Substitutions in a minibinder against the sigma factor SigW

The target is the ECF RNA polymerase sigma factor SigW from Planctomycetota, possibly a single domain of it: MTQVSEREIISQIKKGNQAALGSLLKSQQTRLFNVCLRMVGNRDDAAEVTQETFLKVIANISKYRGDAKLTTWMTRIAINQSISFLRKRKYRLVVSLDEPRGTSGGGSGYDDQATALRAQIADDREPGPELSVEKKEMLGKLQEAMGDLEEEFRAILILRDIEQMEYKQIADVLHLPQGTVKSRLFRARLALREAMQKRCSDEKSDRGAMSGAAGQGEVQHD

The starting binder has 88 residues: SEDEVDEDDLEELMRAARRLLAKYQEKMNNPKKVERAESDVEDMLEAVREMGLKLTKKELKEILEQIEEVLEDVLEDGDEDEDEDEDE

Predicted structure:
Amino acid sequence: MTQVSEREIISQIKKGNQAALGSLLKSQQTRLFNVCLRMVGNRDDAAEVTQETFLKVIANISKYRGDAKLTTWMTRIAINQSISFLRKRKYRLVVSLDEPRGTSGGGSGYDDQATALRAQIADDREPGPELSVEKKEMLGKLQEAMGDLEEEFRAILILRDIEQMEYKQIADVLHLPQGTVKSRLFRARLALREAMQKRCSDEKSDRGAMSGAAGQGEVQHD
Amino acid sequence: SEDEVDEDDLEELMRAARRLLAKYQEKMNNPKKVERAESDVEDMLEAVREMGLKLTKKELKEILEQIEEVLEDVLEDGDEDEDEDEDE
Repeated sequence: MTQVSEREIISQIKKGNQAALGSLLKSQQTRLFNVCLRMVGNRDDAAEVTQETFLKVIANISKYRGDAKLTTWMTRIAINQSISFLRKRKYRLVVSLDEPRGTSGGGSGYDDQATALRAQIADDREPGPELSVEKKEMLGKLQEAMGDLEEEFRAILILRDIEQMEYKQIADVLHLPQGTVKSRLFRARLALREAMQKRCSDEKSDRGAMSGAAGQGEVQHD
Repeated sequence: SEDEVDEDDLEELMRAARRLLAKYQEKMNNPKKVERAESDVEDMLEAVREMGLKLTKKELKEILEQIEEVLEDVLEDGDEDEDEDEDE
């Protein structure tokens, strides 16, 4: 998104152009879903957090002043919603000690419209077919390795290494001093390296151990 | 290979990092900065210990450089006292 394009979109949205708002949300849908997915670890939770993210964007876009890129601002909201979701899920697990209560949150009125948005998001998140087989495999391994990390490591990697957010903004998002951001990022990058190495080693071992059992690598690309 | 790390290399990094920490802490005029610098460096060194011999010598050199970058940020951070406004 260029600065000129963002200014025009924001201007139209502030004038009440609902189509411009809808186009913005649709243009960011797959990216923000993937941010949420990398944070929360499964598609159903990611869809829920993405819907909450869009509701927050809608409620607050009139306050957006252009201090950061629009996509960065939306990503900040997505990360904050993801962290809030993960903390609530962790607290609920500790209090409950037994079974998840996957039904209580579905009763609010905004959940009905969020459910419709969730269905639309799932339809639009398909990856493009232009990626090489090698790049597709690497991205899959990276996503799995990200899921192995503690949430704070995931967040800082997403913010810095994928979304290229400035350290000062990352510090604000994660409520950390700036020096701690760099040390946390350092730890997160080492943790990711180890998780990637472990998955690559396990895959080679699995292929050797499972020769003839699950060699269902299929190449069906045009 | 020649880039492999042994326990002596790790101990040398640990000593160098703590020496660097002490050097920067002498420049800090705020006890909160001194404490934060120690906490951040020890967090980084804990990650180094967890990786252990899986690291390369090149990575150990880069780690020391990154530790110094963290220390520089702590030294610079909050020099203007407590202007912690959330205003945009």

The site runs from the target's His175 to Gln197 and is mostly helical. It offers hydrophobic surface at Phe186 and Leu190, positive charge at Lys182, Arg187 and Arg193, and negative charge at Glu194. The binder meets it mainly with helices 2 and 3. Below, residues numbered above 88 are the target's, and the rest are the binder's. Every structure, gain, loss and tie is a computational estimate, not a measurement. Each variant is compared with the template, the best design so far.

1. What happens with p.Asp43Trp, p.Ala47Trp and p.Glu59Tyr? On helix 2, Asp43 grazes the target's Arg187, and Ala47 brushes Phe186, Arg187 and Leu190. On helix 3, Glu59 forms a salt bridge with Arg193. The variant is predicted to destabilize the complex, and it cannot be placed reliably on the target. Crowding by the rings or loss of the charge pair could be responsible.

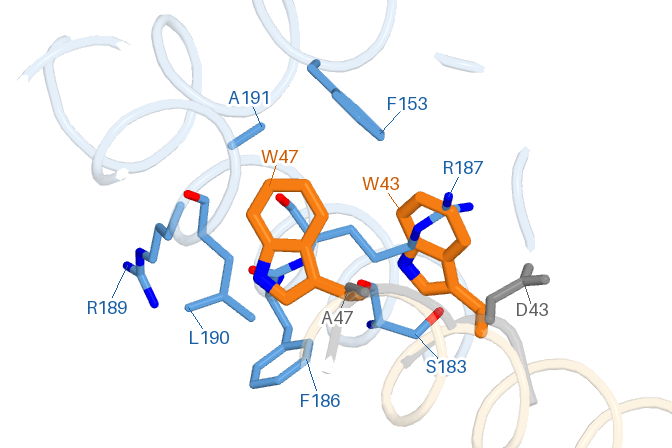
Here p.Ala47Trp and p.Asp43Trp are overlaid on the template's pose near Phe186, Arg187 and Leu190, with old side chains gray, new ones orange and target residues blue. Throughout, dashed lines are the polar contacts of just the one model drawn; the text counts only contacts that most of the models share.

2. How does the binder respond to p.Glu46Trp, p.Ala47Tyr, p.Glu59Arg and p.Glu88Asn? Glu46 and the terminal Glu88 have no lasting target contact, Ala47 skims the hydrophobic patch, and Glu59 pairs with Arg193. This combination is inferior by the score, with an uncertain pose. Arginine at 59 may repel the target's Arg193, though the added bulk is also a suspect.

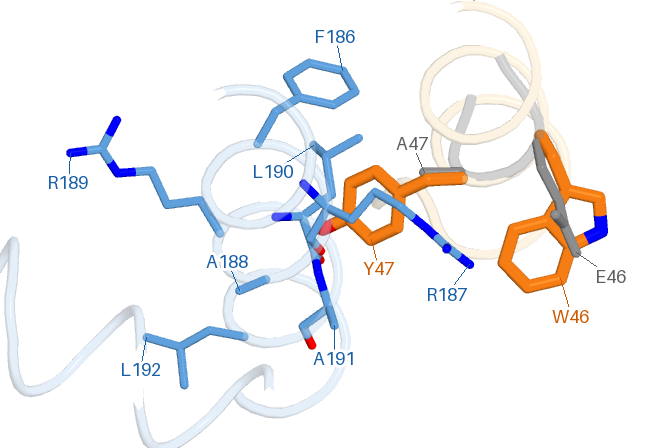
The substitutions p.Ala47Tyr and p.Glu46Trp are overlaid on the template's pose near Phe186, Arg187 and Leu190.

3. What does p.Ile63Arg do alone? Ile63, on helix 3, rests against the target's Phe186. The substitution is predicted to be harmful, and no dependable binding mode emerges. A long, positive side chain probably fits poorly beside that ring, with the target's Arg193 also nearby.

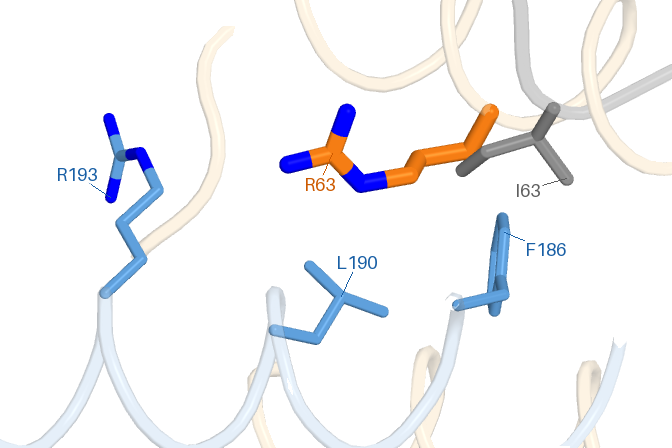
Position 63 carries p.Ile63Arg near Phe186, Leu190 and Arg193.

4. What about p.Arg36Tyr, p.Val48Ala, p.Val70Tyr and p.Glu88Ala? On helix 2, Arg36 touches the target's Pro177 and Val48 touches Phe186. Val70, on helix 3, lies against Lys182 and Ser183, while Glu88 has no partner. Together they are predicted to destabilize the complex, leaving its geometry unresolved. Alanine may leave a gap and tyrosine may overfill the space at 70, but these effects cannot be separated.

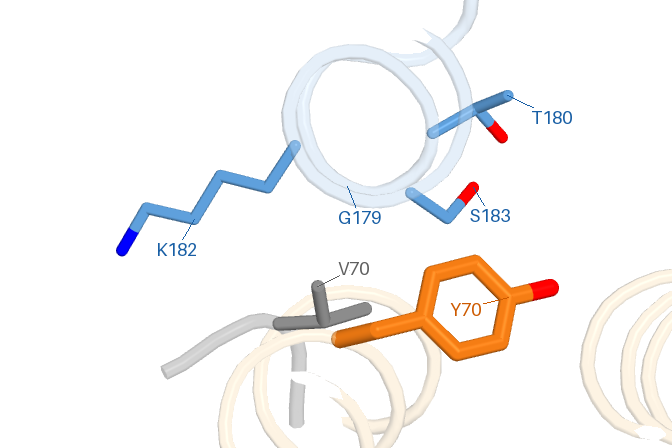
The substitution p.Val70Tyr is shown with Gly179, Thr180, Lys182 and Ser183.

5. What follows from p.Leu21Ala, p.Glu59Asp and p.Asp73Ala? Leu21, on helix 1, makes no steady contact with the target. Glu59 pairs with Arg193, and Asp73, on helix 3, both touches Lys182 and forms a salt bridge with it. The variant is far superior by the score and becomes the template. Asp59 keeps the Arg193 bridge, Ala73 touches Lys182 without a charge pair, and Ala21 has no target partner. The binder's Lys54 loses its backbone hydrogen bond to Arg193. These contacts do not explain the gain, although shorter side chains may let the helices settle better.

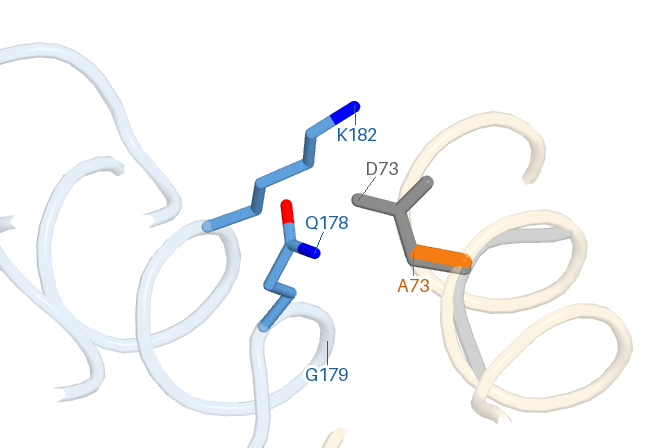
For p.Asp73Ala, the old binder is overlaid on the new pose beside Gln178, Gly179 and Lys182.

6. How does this template take p.Arg36Pro, p.Met44Thr, p.Val48Leu and p.Lys58Arg? Arg36 meets the target's Pro177, Met44 on helix 2 covers Ser183 and Phe186, and Val48 also meets Phe186. Lys58, on helix 3, has no regular partner. The set is predicted to be very harmful, and its placement is unreliable. Proline may disrupt helix 2, and the changes at 44 and 48 may spoil the fit around Phe186.

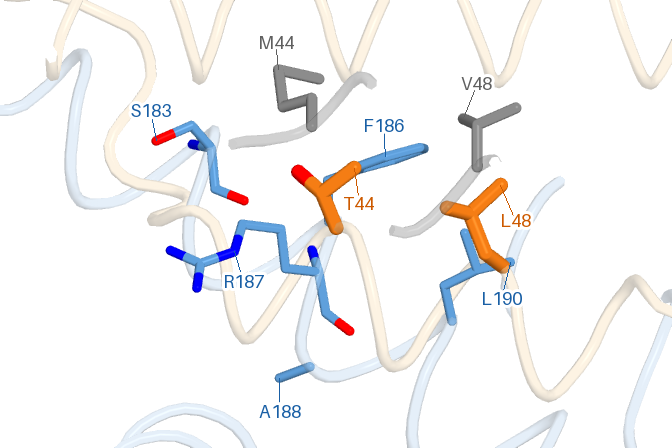
The substitutions p.Met44Thr and p.Val48Leu are overlaid on the template's pose near Ser183, Phe186 and Leu190.

7. What is the effect of p.Asp40Asn, p.Asp43Leu, p.Glu50Asp and p.Asp77Lys? In this template, Asp40 on helix 2 hydrogen-bonds to the target's Thr180 and Ser183, and Asp43 forms a salt bridge with Arg187. Glu50, on helix 2, has no steady contact, and the loop residue Asp77 lightly touches Pro177, Gln178 and Gly179. The variant is predicted to destabilize the complex greatly, and no trustworthy pose is found. Removing several negative charges may matter against this largely positive site, but no substitution is isolated.

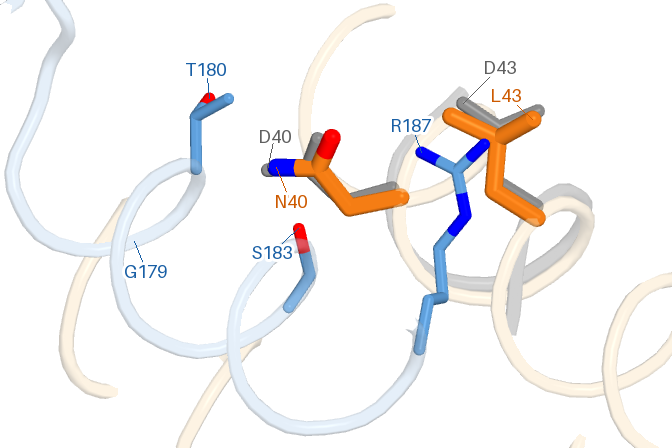
The substitutions p.Asp40Asn and p.Asp43Leu are overlaid on the template's pose near Thr180, Ser183 and Arg187.

8. What does p.Asp40Trp do by itself? Asp40 sits against the target's Thr180 and Ser183, hydrogen-bonding to both. The result is far inferior by the score, and the binder's position becomes uncertain. The large, rigid indole probably lacks room against this part of the target.

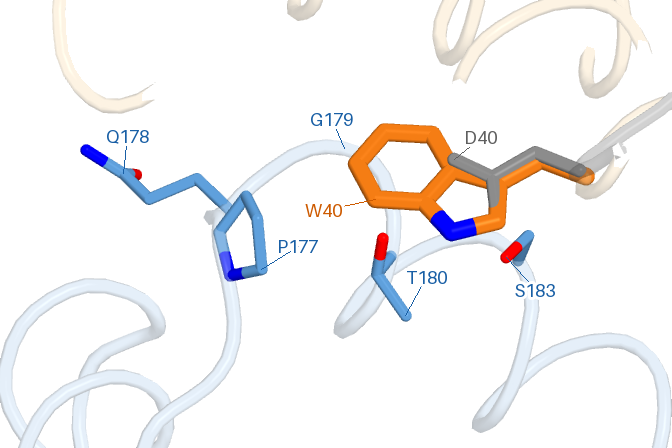
The substitution p.Asp40Trp is overlaid on the template's pose beside Gly179, Thr180 and Ser183.

9. And p.Asp40Leu? It replaces the same aspartate, hydrogen-bonded to the target's Thr180 and Ser183. This substitution is predicted to be helpful and is carried forward. Leu40 nestles against Gly179, Thr180 and Ser183. Elsewhere, the binder's Asp77 gains a hydrogen bond to the Gly179 backbone, while Asp43 loses its bridge to Arg187. Leucine probably fills the space without burying a charge, which suggests that tryptophan's problem is its size or shape more than the lost hydrogen bonds.

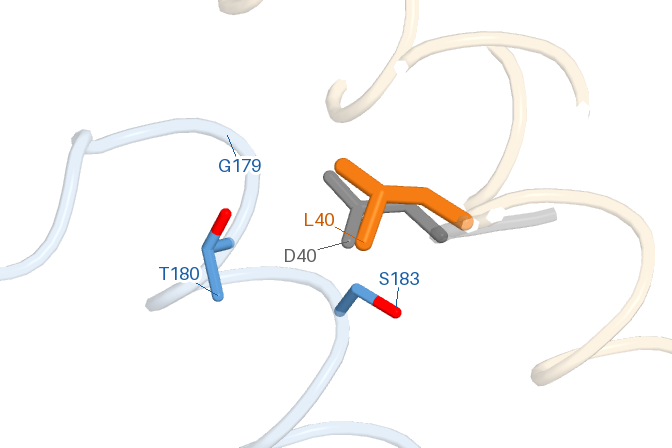
The substitution p.Asp40Leu is shown with Gly179, Thr180 and Ser183.

10. Where do p.Ser39Arg, p.Asp43Glu, p.Lys54Arg and p.Ile63Thr lead? Ser39, on helix 2, has no steady partner, and Asp43 now touches the target's Arg187 without a salt bridge. Lys54, in the loop between helices 2 and 3, pairs with Glu194, and Ile63 meets Phe186. The variant is predicted to stabilize the complex and is the new template. Glu43 restores the bridge to Arg187, Arg54 keeps the one to Glu194, Thr63 still touches Phe186, and Arg39 makes no lasting contact. Glutamate's longer reach is a plausible cause, though the credit belongs to the group. Threonine, unlike the earlier arginine at 63, is compact and branched like isoleucine.

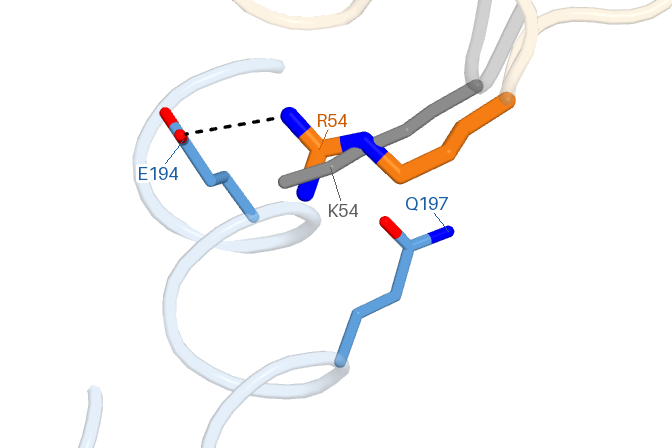
The substitution p.Lys54Arg is shown with Glu194 and Gln197.

11. Does p.Gln66Glu matter? Gln66, on helix 3, lies against the target's Phe186. The change is predicted to be harmless but no help, so the template stays. Glu66 keeps that contact, while the binder's Ala73 loses one it has by now made with Gln178. Glutamate and glutamine have similar shapes, which may be what counts here.

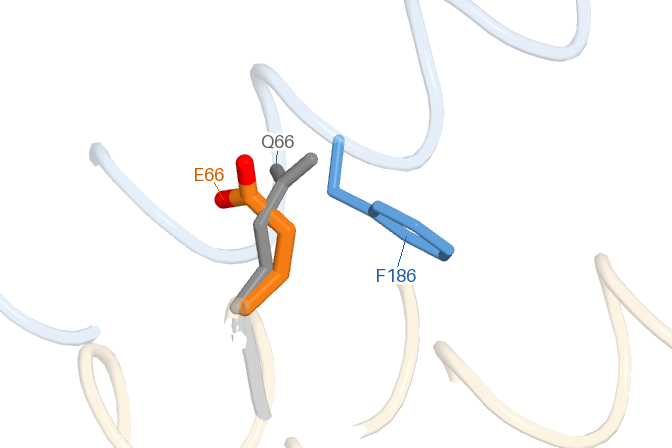
The substitution p.Gln66Glu is shown beside Phe186.

12. What if p.Gln66Glu comes with p.Asn29Gly and p.Glu46Ala? Gln66 touches the target's Phe186, while neither the loop residue Asn29 nor Glu46 holds a target contact. By the score, the variant is about level with the template and is not kept. Glu66 again meets Phe186, and Gly29 and Ala46 gain no partners, so the interface seems little altered.

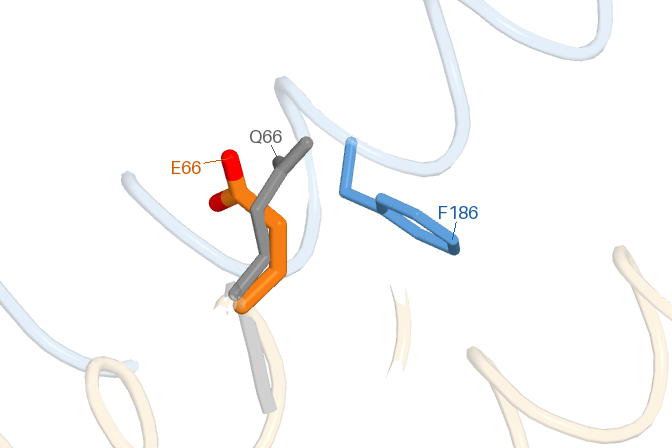
This variant's p.Gln66Glu is drawn with Phe186.

13. What does p.Glu46Ala do on its own? Glu46 is on helix 2 but has no steady target partner. The predicted effect is neutral, and the template is unchanged. Ala46 has no partner either, and alanine suits a helix, so there is probably little to gain or lose.

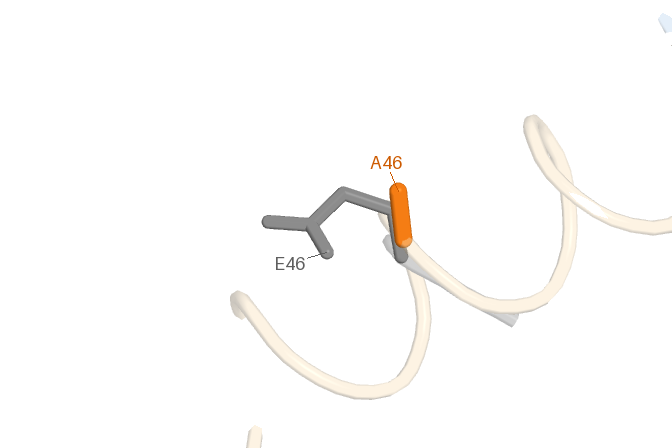
The substitution p.Glu46Ala is shown with no target residue near enough to draw.

14. How do p.Met14Ala, p.Leu20Ile and p.Lys58Ser fare? Met14 and Leu20 on helix 1, like Lys58 on helix 3, make no persistent contact with the target. The trio is predicted to be harmless, without benefit, and is not retained. None of the new residues engages the target, which probably explains the tie. Ala73's contact with Gln178 lapses again, apparently at little cost.

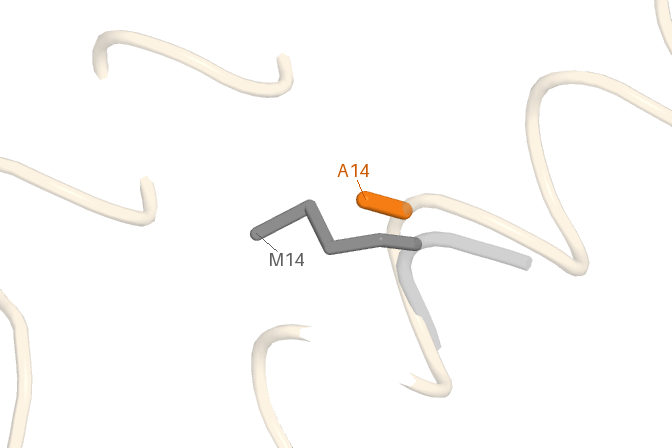
The substitution p.Met14Ala is shown with no target residue in drawing range.

15. What comes of p.Glu50Lys? In the current template, Glu50 on helix 2 sits close to the like charge of the target's Glu194. The variant roughly ties by the score, so the template stands. Lys50 touches Glu194 and forms a salt bridge with it. That may add little because exposed charges are screened by water and the binder's Arg54 already pairs with Glu194.

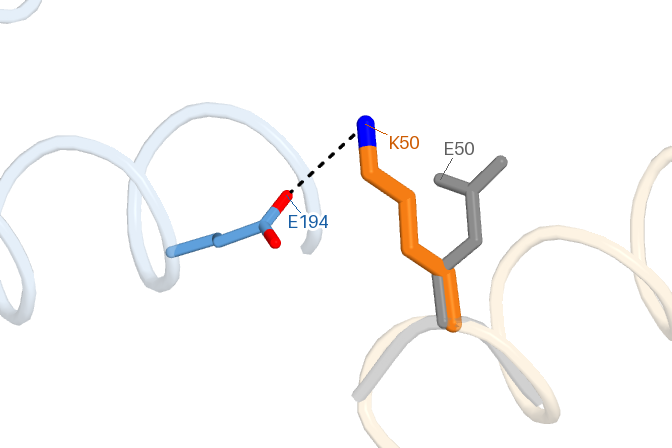
The substitution p.Glu50Lys is shown beside Glu194.

The best design is variant 10, which carries p.Leu21Ala, p.Ser39Arg, p.Asp40Leu, p.Asp43Glu, p.Lys54Arg, p.Glu59Asp, p.Ile63Thr and p.Asp73Ala. It is far superior to the start by the score, and its interface is predicted with confidence.

Its sequence is: SEDEVDEDDLEELMRAARRLAAKYQEKMNNPKKVERAERLVEEMLEAVREMGLRLTKKDLKETLEQIEEVLEAVLEDGDEDEDEDEDE

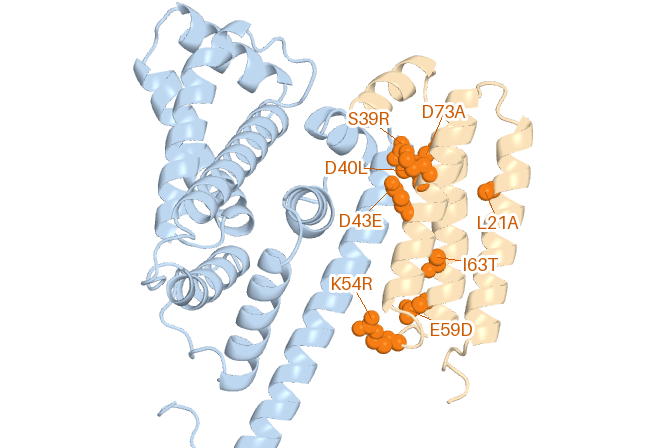
The whole final complex is shown with the target pale blue, the binder pale orange and side chains that differ from the start as orange spheres.

What does this target want from a binder? The predictions favor moderately sized side chains around its Phe186, supplied by the binder's Met44, Val48, Thr63 and Gln66, with glutamate equally acceptable at 66. Met51 covers the target's Leu190, and Val70 lies against Lys182 and Ser183. Facing Thr180 and Ser183, they favor a medium hydrophobic residue: Leu40 is the only gain traced to a single substitution.

Around this core, the favored design matches charges, setting Glu43 against the target's Arg187, Asp59 against Arg193 and Arg54 against Glu194. At the other end of the site, the binder's Arg36, Asp77 and Asp81 meet Pro177, Asp77 hydrogen-bonds to the Gly179 backbone, and a small Ala73 suffices beside Gln178.

The predictions argue against tryptophan at 40 and arginine at 63. Less certainly, since these appear only in combinations, they disfavor large rings at 43, 47 and 70, proline at 36, reshaping 44 and 48, and losing the acid at 43, 59 or 77. Salt bridges alone are a poor guide: the computed result improves in variants that give up Asp73's or Asp43's, and stays level when Lys50 adds one.